# Editing an antibody Fv against a bacterial antibiotic biosynthesis monooxygenase

The target is a bacterial protein annotated as an antibiotic biosynthesis monooxygenase, possibly a single domain of it.

Target sequence: MHEGKVHVVALFVAAPGKENELAELLESLVEPTRREAGCIRYDLLRGLPGEAGDFAFVEEWENEATLDAHSRSAHLQAVIPKVVPLLGAPANVARYRQIR

Starting Fv: VH: EVQLVESGGGLVQPGGSLRLSCAASGFTLRTLAMNWVRQAPGKGLEWVANIFTFINIKYYVDSVRGRFTISRDNAKNSLYLQMNSLRAEDTAVYYCARADEDRDSSGGLYFQYWGQGTLVTVSS VL: DIQMTQSPSTLSASVGDRVTITCRASQSIEDELAWYQQKPRKAPKLLIYKASTLQSGVPSRFSGSGSGTEFTLTISSLQPDDFATYYCQQTYNTLSTFGGGTKVEIK

Here is the predicted structure of the unmutated complex.
Amino acid sequence: MHEGKVHVVALFVAAPGKENELAELLESLVEPTRREAGCIRYDLLRGLPGEAGDFAFVEEWENEATLDAHSRSAHLQAVIPKVVPLLGAPANVARYRQIR
Amino acid sequence: EVQLVESGGGLVQPGGSLRLSCAASGFTLRTLAMNWVRQAPGKGLEWVANIFTFINIKYYVDSVRGRFTISRDNAKNSLYLQMNSLRAEDTAVYYCARADEDRDSSGGLYFQYWGQGTLVTVSS
Amino acid sequence: DIQMTQSPSTLSASVGDRVTITCRASQSIEDELAWYQQKPRKAPKLLIYKASTLQSGVPSRFSGSGSGTEFTLTISSLQPDDFATYYCQQTYNTLSTFGGGTKVEIK
């Protein structure tokens, strides 16, 4: 059975006045995550004015198993509880297959 | 007053399935996460799974990953645990537990609110 | 996983005694430790969070101390209501772990 690559787009909206604190927490994930086995892409983006999200991650993983291992990583587990209080709307985290 | 009420426990054969529910009610501070914690007869507490508020991220203890699924229905203020491929070692009282954001801390999961528990027995 | 070793497993004491329960973590968890009390057929009750902060409504005879890897729950003068099982819990990460428990019994 062949496992294809998995892409993730995660969108975040900060609570009023928490934009910088949220950015710092999300940024702290970048380098540790890029060192994980199976991490092909892990980019943190800032939303342009007028867009729905303040921040986004665009990710690519070798397969579902490596993405699952990421979800259990020490750096992600430490940061997620701190992110939740900083959110102004529910975060959108979705998985995709590349089609082109 | 915050109340958590579990239901859905019972007797089931190995390999079977059960769905546990936890109905939440009452006013409180913003919830950080909802959790399932279990206690086998005569044994200690074991954290099983959680789901965070405002982000649909879920964590599981290794012994149940791939077999159990935690979910929530925000409109009904309800937490669920779908348990599949049940084993004898899953026999326990299952508690619903709630962690709130009532402090400026490292985001620790401190369980201030617990349900009464529901018994799951996995036996031939 | 962060392992929590709790001692003693059972403790016999009399009303009025000073009771001390110890919890050791397999790695530093800073101050992210809680203590719970559980009576038979009841849900656990949070006593102390963040190692030393007393939960609202908990009697002042309960206190917690420690950081890093070594933590202590103290009951300064044991009362009849305090005969129960006590659990520590690390919450340094999302995969919370409980200690094995300490049953405090009447001597």
């Amino acid at each position: 059975m062949h496992e294809g690559k998995v892409h993730v787009v995660a969108l975040f909206v900060a609570a009023p006045g928490k934009e910088n604190e949220l950015a710092e927490l999300l940024e702290s994930l970048v380098e540790p995550t890029r060192r994980e086995a199976g991490c092909i892409r892990y980019d943190l983006l800032r939303g342009l004015p007028g867009e729905a999200g303040d921040f986004a991650f665009v990710e690519e993983w070798e397969n579902e198993a490596t993405l699952d291992a990421h979800s259990r990583s020490a750096h992600l587990q430490a940061v997620i509880p701190k992110v939740v209080p900083l959110l102004g709307a529910p975060a959108n985290v979705a998985r995709y297959r590349q089609i082109r | 007053e915050v109340q958590l009420v579990e239901s859905g426990g019972g007797l089931v054969q190995p390999g079977g399935s059960l769905r546990l529910s936890c109905a939440a009610s009452g006013f409180t501070l913003r919830t950080l996460a909802m959790n399932w914690v279990r206690q086998a007869p005569g044994k200690g507490l074991e954290w099983v799974a959680n789901i965070f508020t405002f982000i649909n991220i879920k964590y599981y203890v290794d012994s149940v990953r791939g077999r159990f699924t935690i979910s929530r229905d925000n409109a009904k203020n309800s937490l669920y645990l779908q348990m599949n491929s049940l084993r004898a070692e899953d026999t326990a009282v299952y508690y619903c537990a709630r962690a709130d954001e009532d402090r400026d801390s490292s985001g620790g999961l401190y369980f201030q609110y617990w349900g009464q528990g529901t018994l799951v027995t996995v036996s031939s | 996983d962060i392992q929590m070793t709790q001692s003693p497993s059972t403790l016999s004491a009399s009303v009025g005694d000073r009771v001390t329960i110890t919890c050791r973590a397999s790695q530093s968890i800073e101050d992210e430790l809680a203590w719970y009390q559980q009576k038979p057929r009841k849900a656990p009750k949070l006593l102390i969070y963040k190692a030393s902060t007393l939960q609202s409504g908990v009697p002042s005879r309960f206190s917690g101390s420690g950081s890093g890897t070594e933590f202590t729950l103290t009951i300064s003068s044991l009362q009849p209501d305090d005969f129960a099982t006590y659990y520590c819990q690390q919450t340094y990460n999302t995969l919370s772990t409980f200690g094995g428990g300490t049953k405090v019994e009447i001597k």

The site comprises a helical stretch from S71 to P85 and the following loop through A91. Initially, the heavy chain covers hydrophobic I80, P81 and V84, mainly with CDR-H2, while CDR-L3 lies against Q77. Heavy- and light-chain residues carry the prefixes H: and L:, target residues carry none, and numbering is sequential along each chain.

All complexes are modelled, and all binding outcomes are predicted from them rather than measured. Each round edits the best design so far, called the parent.

## Round 1: H:F54M and L:T94A

If we introduce H:F54M and L:T94A, we see much tighter predicted binding. H:M54 keeps the phenylalanine's contacts with V84, L87 and P90 and its backbone hydrogen bond to A91, and also reaches A89. L:A94 still meets Q77, now with a backbone-to-backbone hydrogen bond, and adds P81. H:I55 gains V83 and V84, although the H:R65 salt bridge to D68 is lost.

Flexible methionine may follow the target loop better, and small alanine may let CDR-L3 approach the helix, but their contributions cannot be separated. This design becomes the parent.

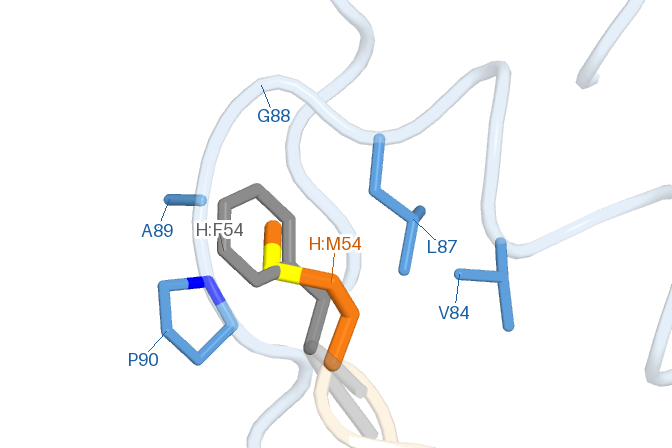
H:F54M beside V84, L87, A89 and P90, with the old side chain gray, the new one orange and target residues blue. Each close-up shows one of several predicted models, with close polar atoms joined by dashes; the discussion ignores those that don't recur across predictions.

## Round 2: H:F52Y and L:A94L

The pair under evaluation is H:F52Y and L:A94L, and the result is a much looser predicted binder than the parent. No reliable pose emerges. In the parent, H:F52 covers I80, P81 and V84, and L:A94 sits against Q77 and P81. Either added bulk could crowd the helix. Both edits are discarded.

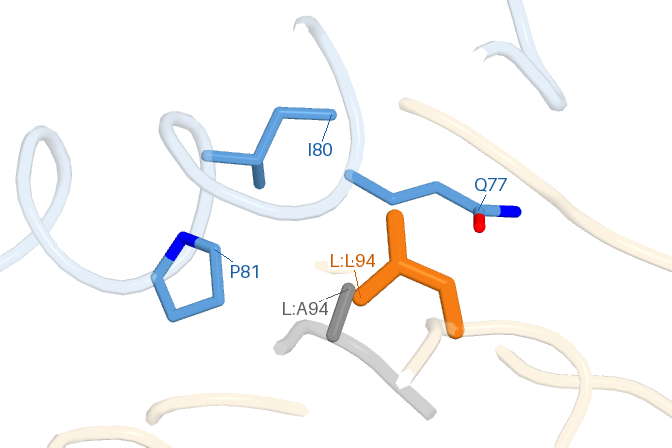
L:A94L with target residues Q77, I80 and P81.

## Round 3: H:L32F and H:Y59P

Introduced together, H:L32F and H:Y59P give a computed affinity that is severely compromised. H:F32 loses the leucine's contact with V84. H:P59 only grazes Q77, whereas tyrosine rested against it and hydrogen-bonded to the S71 backbone. The Fv shifts, gaining hydrogen bonds from H:N56 to A91 and N92 but losing those from H:R30 to V84 and L87. Proline may also distort CDR-H2. The parent stays.

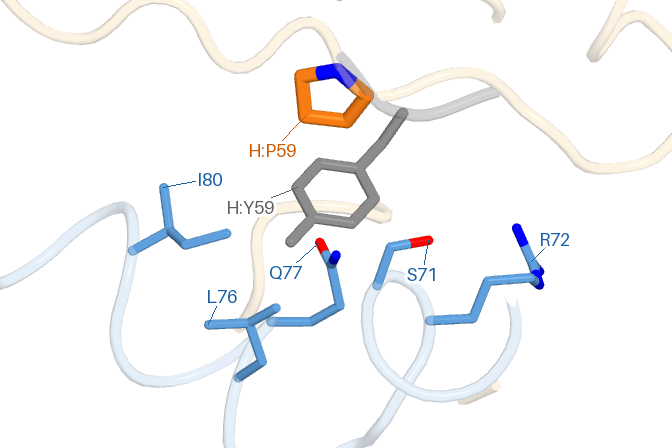
H:Y59P near S71, R72, Q77 and I80.

## Round 4: H:R30K and L:N93D

The edits are H:R30K and L:N93D, and predicted binding is essentially unchanged. Arginine hydrogen-bonds to the backbone of V84, P85 and L87 at the helix end, while lysine finds no lasting contact. L:D93 meets Q77 as asparagine did. The arginine's bonds therefore seem dispensable, unless a gain such as H:L109 meeting P81 offsets them. Neither edit is kept.

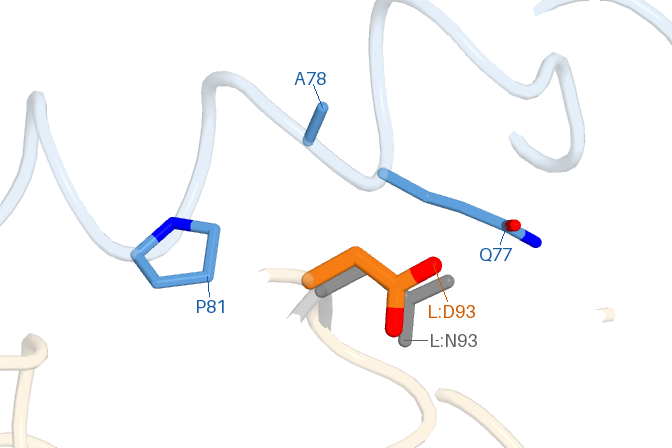
L:N93D beside Q77, A78 and P81.

## Round 5: H:F52Y and L:L95V

With H:F52Y and L:L95V present, the binder's modelled grip holds. H:Y52 retains I80 and P81 but releases V84, which H:E101 picks up. The shorter L:V95 keeps only a marginal contact with Q77. Since tyrosine is tolerated here, L:A94L is the likelier cause of the decline in round 2. The parent is retained.

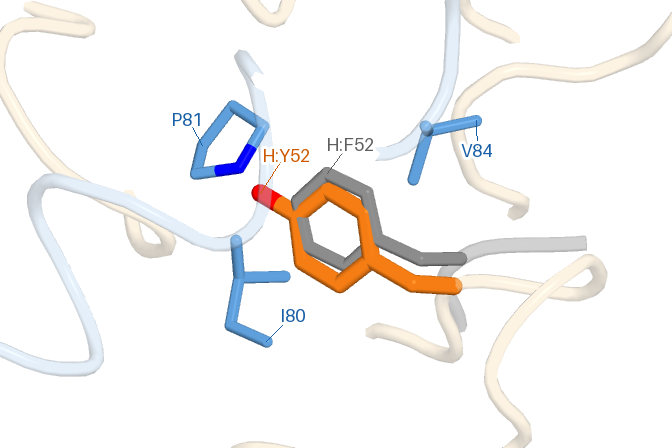
H:F52Y with I80, P81 and V84.

## Round 6: H:Y59F and L:N93D

If we introduce H:Y59F and L:N93D, predicted binding stays steady. Without the hydroxyl, H:F59 cannot hydrogen-bond to S71, but its ring remains against Q77 and adds I80. L:D93 touches A78 as well as Q77, and L:Y92 gains a hydrogen bond to K82. The ring at H:59 appears to matter more than its hydroxyl. Neither edit advances.

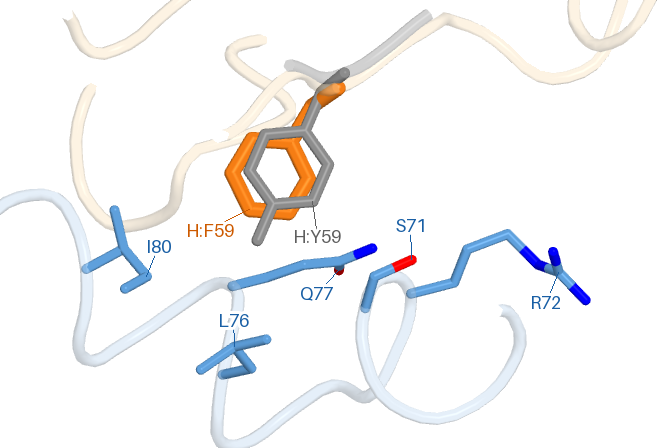
H:Y59F near S71, R72, Q77 and I80.

## Round 7: H:R30K and H:F52T

Here H:R30K and H:F52T are evaluated, and the variant is predicted to bind far more loosely. Its placement is too uncertain to assign contacts. Lysine was tolerated in round 4, so suspicion falls on threonine, which is probably too small and polar to replace the ring over I80, P81 and V84. The parent stands.

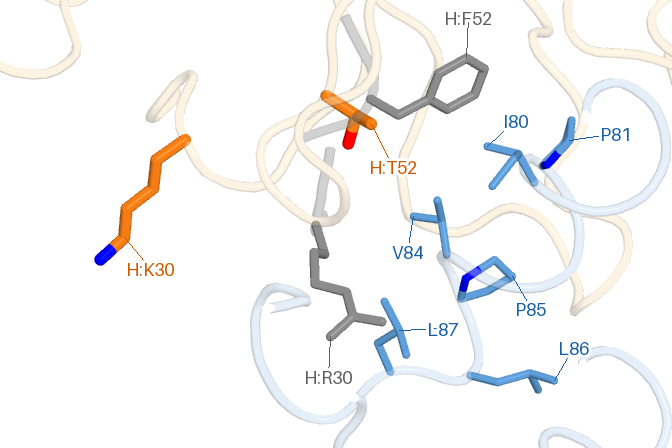
H:F52T and H:R30K with I80, P81, V84, P85 and L87.

## Round 8: H:Y59T and L:A94P

Placed in the binder, H:Y59T and L:A94P sharply reduce computed affinity. H:T59 loses the bond to S71 and scarcely reaches Q77. L:P94 still touches Q77 but loses P81 and the backbone hydrogen bond, consistent with proline having no amide hydrogen to donate. Both edits erode the contact around Q77, so either may be responsible, and both are dropped.

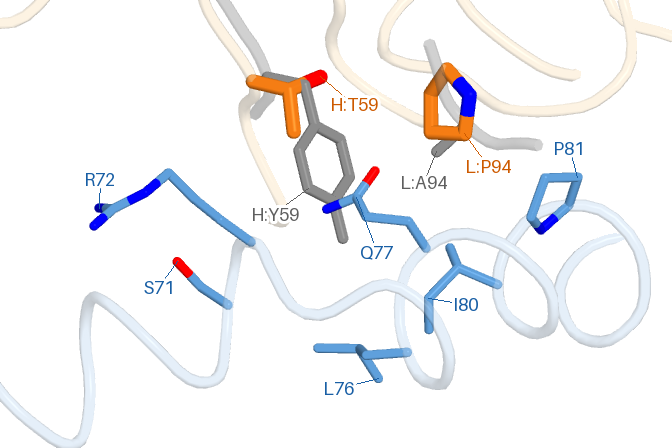
H:Y59T and L:A94P around S71, Q77, I80 and P81.

## Round 9: H:Y59G and H:E101D

The binder receives H:Y59G and H:E101D, and the predicted outcome is a decline. Glycine leaves no side chain for S71 or Q77, and the shorter aspartate in CDR-H3 no longer reaches P85. The Fv moves, bringing H:I55 to F12 and H:L32 to P85 while H:F52 leaves P81. These substitute contacts apparently compensate only in part. The parent is unchanged.

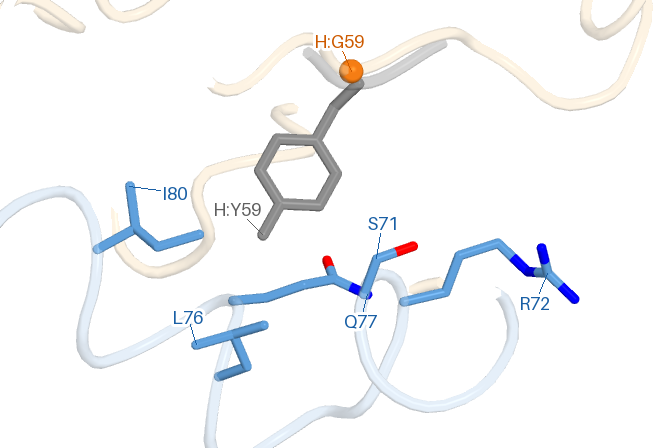
H:Y59G near S71, R72, Q77 and I80.

## Round 10: H:I57V and H:Y59E

With H:I57V and H:Y59E in place, the modelled hold loosens greatly. H:V57 preserves the isoleucine's contact with I80. H:E59 loses Q77 and merely brushes S71 and R72, forming no salt bridge. H:I55 also loses I80, V83 and L87. A charged side chain seems a poor substitute for the ring, although the smaller valine may contribute. Neither edit is retained.

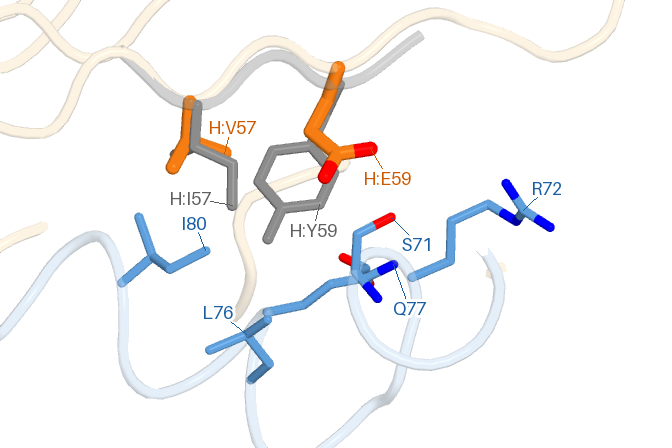
H:Y59E and H:I57V with S71, R72, Q77 and I80.

## Round 11: H:L32I and H:Y59Q

If we introduce H:L32I and H:Y59Q, we see much looser predicted binding. H:I32 meets V84 as leucine did. H:Q59 trades the tyrosine's packing and its S71 bond for a hydrogen bond to Q77, and H:I55 loses I80. A polar link probably cannot replace the broad aromatic surface, though an effect of H:L32I is not excluded. The parent remains.

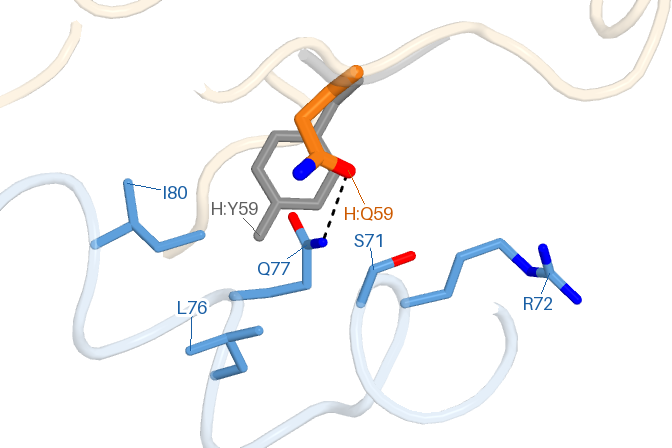
H:Y59Q near S71, R72, Q77 and I80.

## Round 12: H:R30W and L:A94W

The variant under evaluation carries H:R30W and L:A94W, and it is a far weaker predicted binder. The model settles on no dependable arrangement. Tryptophan is unlikely to reproduce the arginine's bonds at the helix end, or to fit where alanine meets Q77 and P81. Crowding at L:94 would agree with round 2, but is not isolated here. Both edits are discarded.

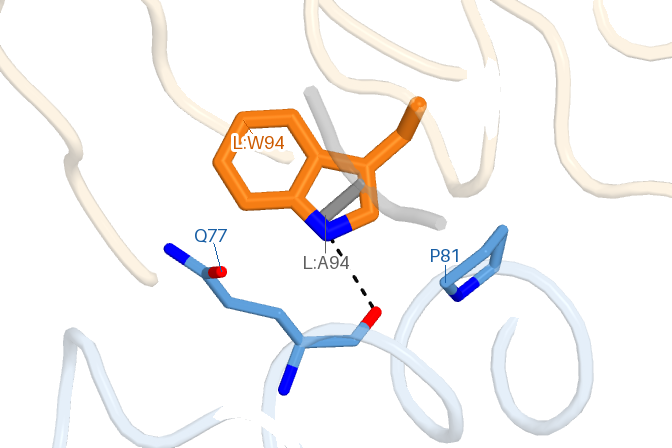
L:A94W beside Q77 and P81.

## Round 13: H:I57P and L:N93D

Introduced into the parent, H:I57P and L:N93D leave computed affinity badly compromised. No trustworthy pose is obtained. L:N93D, beside Q77, was tolerated in rounds 4 and 6, which implicates the proline. It replaces an isoleucine lying against I80 and may deform CDR-H2. The parent is kept.

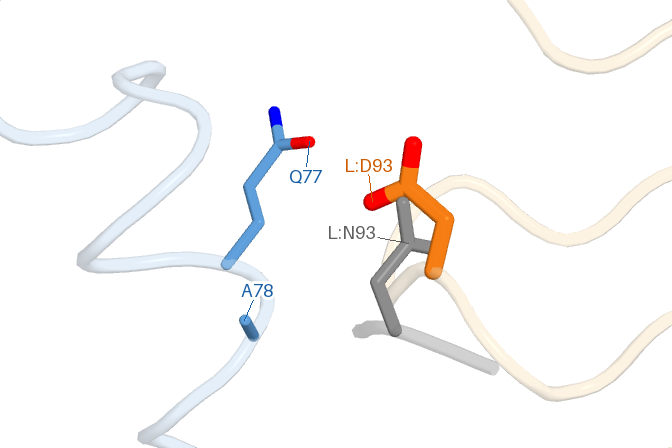
L:N93D near Q77 and A78, with the variant laid onto the parent's pose.

## Round 14: H:F52L and H:E101L

The changes are H:F52L and H:E101L, and predicted binding declines. H:L52 keeps I80 and V84 but loses P81. H:L101 adds V84 to the glutamate's contact with P85, while L:A94 loses its packing against Q77. Leucine may cover the helix less fully than a flat ring, although the two edits are not separated. Neither is carried forward.

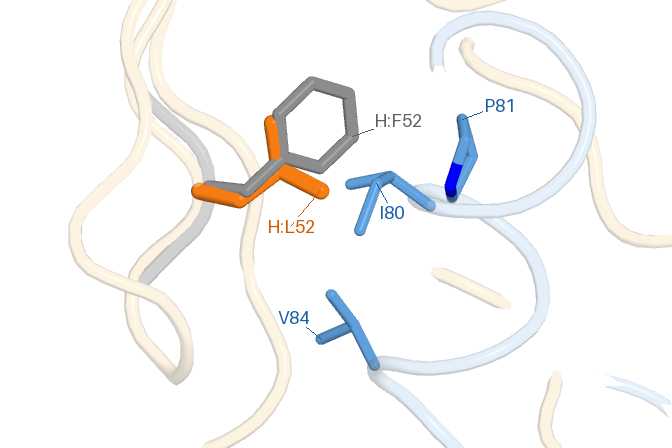
H:F52L with I80, P81 and V84.

## Round 15: L:N93L and L:L95Q

Provided L:N93L and L:L95Q are present, the binder's hold is predicted to tighten. L:L93 extends the asparagine's contact with Q77 to A78. L:Q95 stays against Q77, as leucine did, and gains a hydrogen bond to it involving the backbone. L:Y92 now meets A78 and H:Y59 packs against S71 again, while L:A94 loses P81 and H:I55 loses V83.

Nonpolar cover for A78 and a further polar link to Q77 plausibly seat CDR-L3 better, though neither edit can take sole credit. This design becomes the parent.

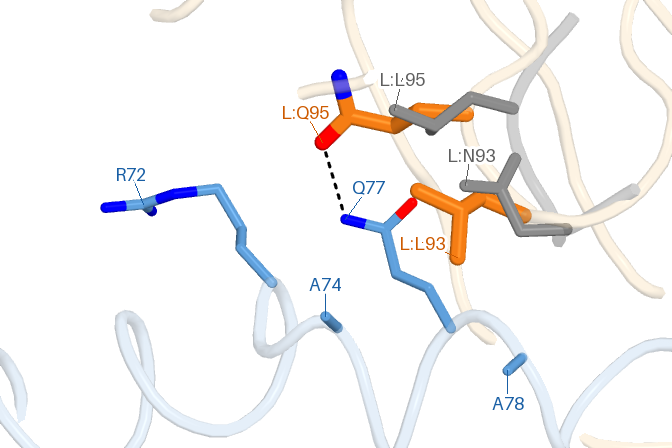
L:N93L and L:L95Q with R72, A74, Q77 and A78.

## Round 16: H:S106G and L:Y92F

If we introduce H:S106G and L:Y92F, predicted binding remains level with the new parent. Serine only skims K82, and glycine similarly skims P81 and K82. L:F92 lies against A78 just as tyrosine does, suggesting that neither hydroxyl contributes much. The edits are not kept.

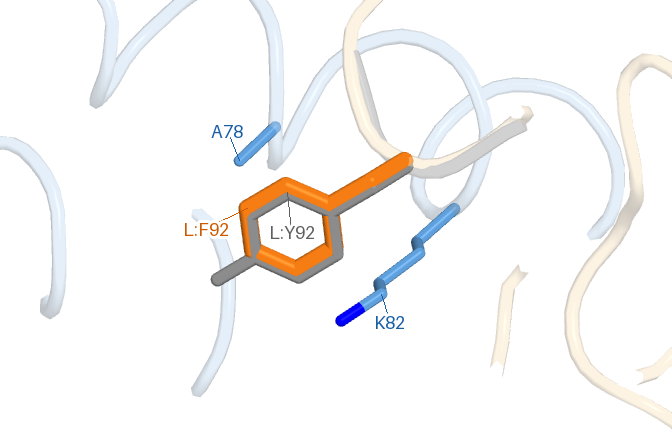
L:Y92F beside A78 and K82.

## Round 17: H:S106G and H:G108F

Next evaluated are H:S106G and H:G108F, giving a predicted binder about as tight as the parent. H:G106 loses the faint contact with K82. H:F108 reaches P81, V84 and P85, where glycine had no stable contact, but H:L32 and H:F52 both lose P81. The added ring seems to redistribute packing over the helix without a net gain. The parent stands.

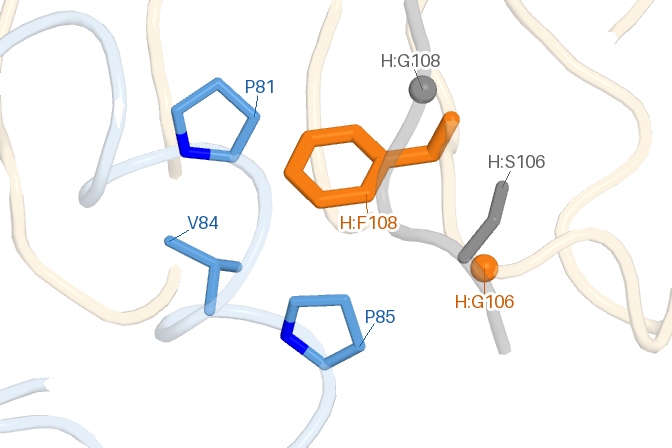
H:G108F and H:S106G near P81, V84 and P85, with the parent laid onto the variant's pose.

## Round 18: H:R103Y and L:Y92F

Introduced into the binder, H:R103Y and L:Y92F give a computed affinity that is conserved. Neither arginine nor tyrosine at H:103 engages the target consistently, and L:F92 again preserves the contact with A78. H:L32 gains P85 without evident benefit. Neither edit is adopted.

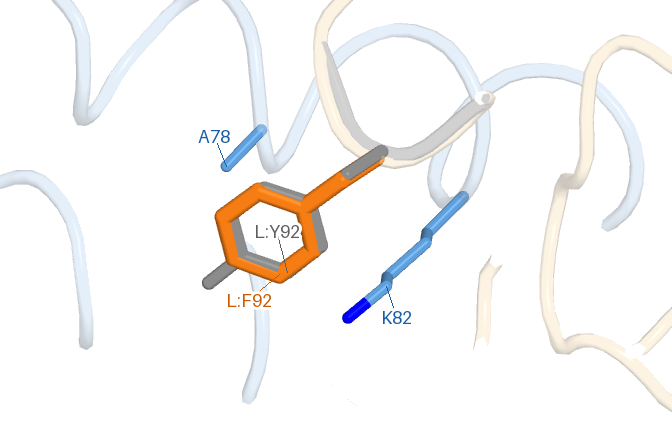
L:Y92F with target residues A78 and K82.

## Final design

The best design comes from round 15 and carries H:F54M, L:N93L, L:T94A and L:L95Q. It is predicted to bind much more tightly than the starting Fv, and its interface is modelled with confidence.

Final Fv: VH: EVQLVESGGGLVQPGGSLRLSCAASGFTLRTLAMNWVRQAPGKGLEWVANIFTMINIKYYVDSVRGRFTISRDNAKNSLYLQMNSLRAEDTAVYYCARADEDRDSSGGLYFQYWGQGTLVTVSS VL: DIQMTQSPSTLSASVGDRVTITCRASQSIEDELAWYQQKPRKAPKLLIYKASTLQSGVPSRFSGSGSGTEFTLTISSLQPDDFATYYCQQTYLAQSTFGGGTKVEIK

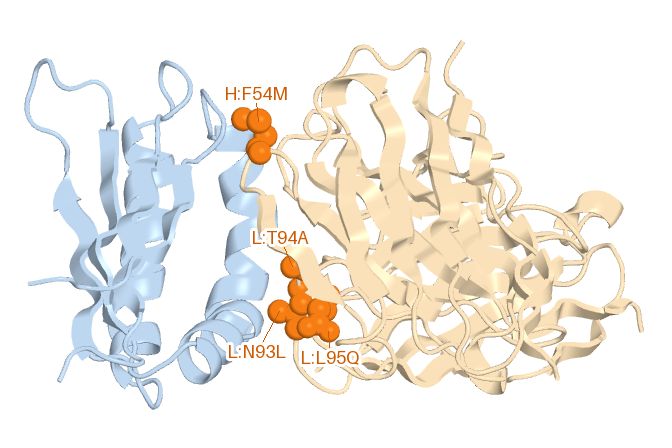
The final complex, with the target pale blue, the binder pale orange and side chains that differ from the start as orange spheres.

## What the target asks of a binder

The predictions favor hydrophobic coverage of I80, P81, V84 and the following loop, together with a close fit around Q77 and A78. Because edits came in pairs, preferences at single positions are inferences.

In CDR-H2, they favor aromatic rings at H:52, over I80 and P81, and at H:59, against Q77, with phenylalanine or tyrosine acceptable at either. The best design has methionine at H:54 along the V84–P90 stretch, and isoleucines at H:55 and H:57 against I80. In CDR-L3, the favored combination is leucine at L:93 over A78, small alanine at L:94 and glutamine at L:95, the last two hydrogen-bonding to Q77.

The predictions disfavor non-aromatic replacements at H:52 or H:59, bulk at L:94, and proline at H:57, H:59 or L:94. The hydrogen bonds of H:R30 appear less important than the packing nearby, and none of the CDR-H3 edits tried brings a predicted gain, even when it adds contacts.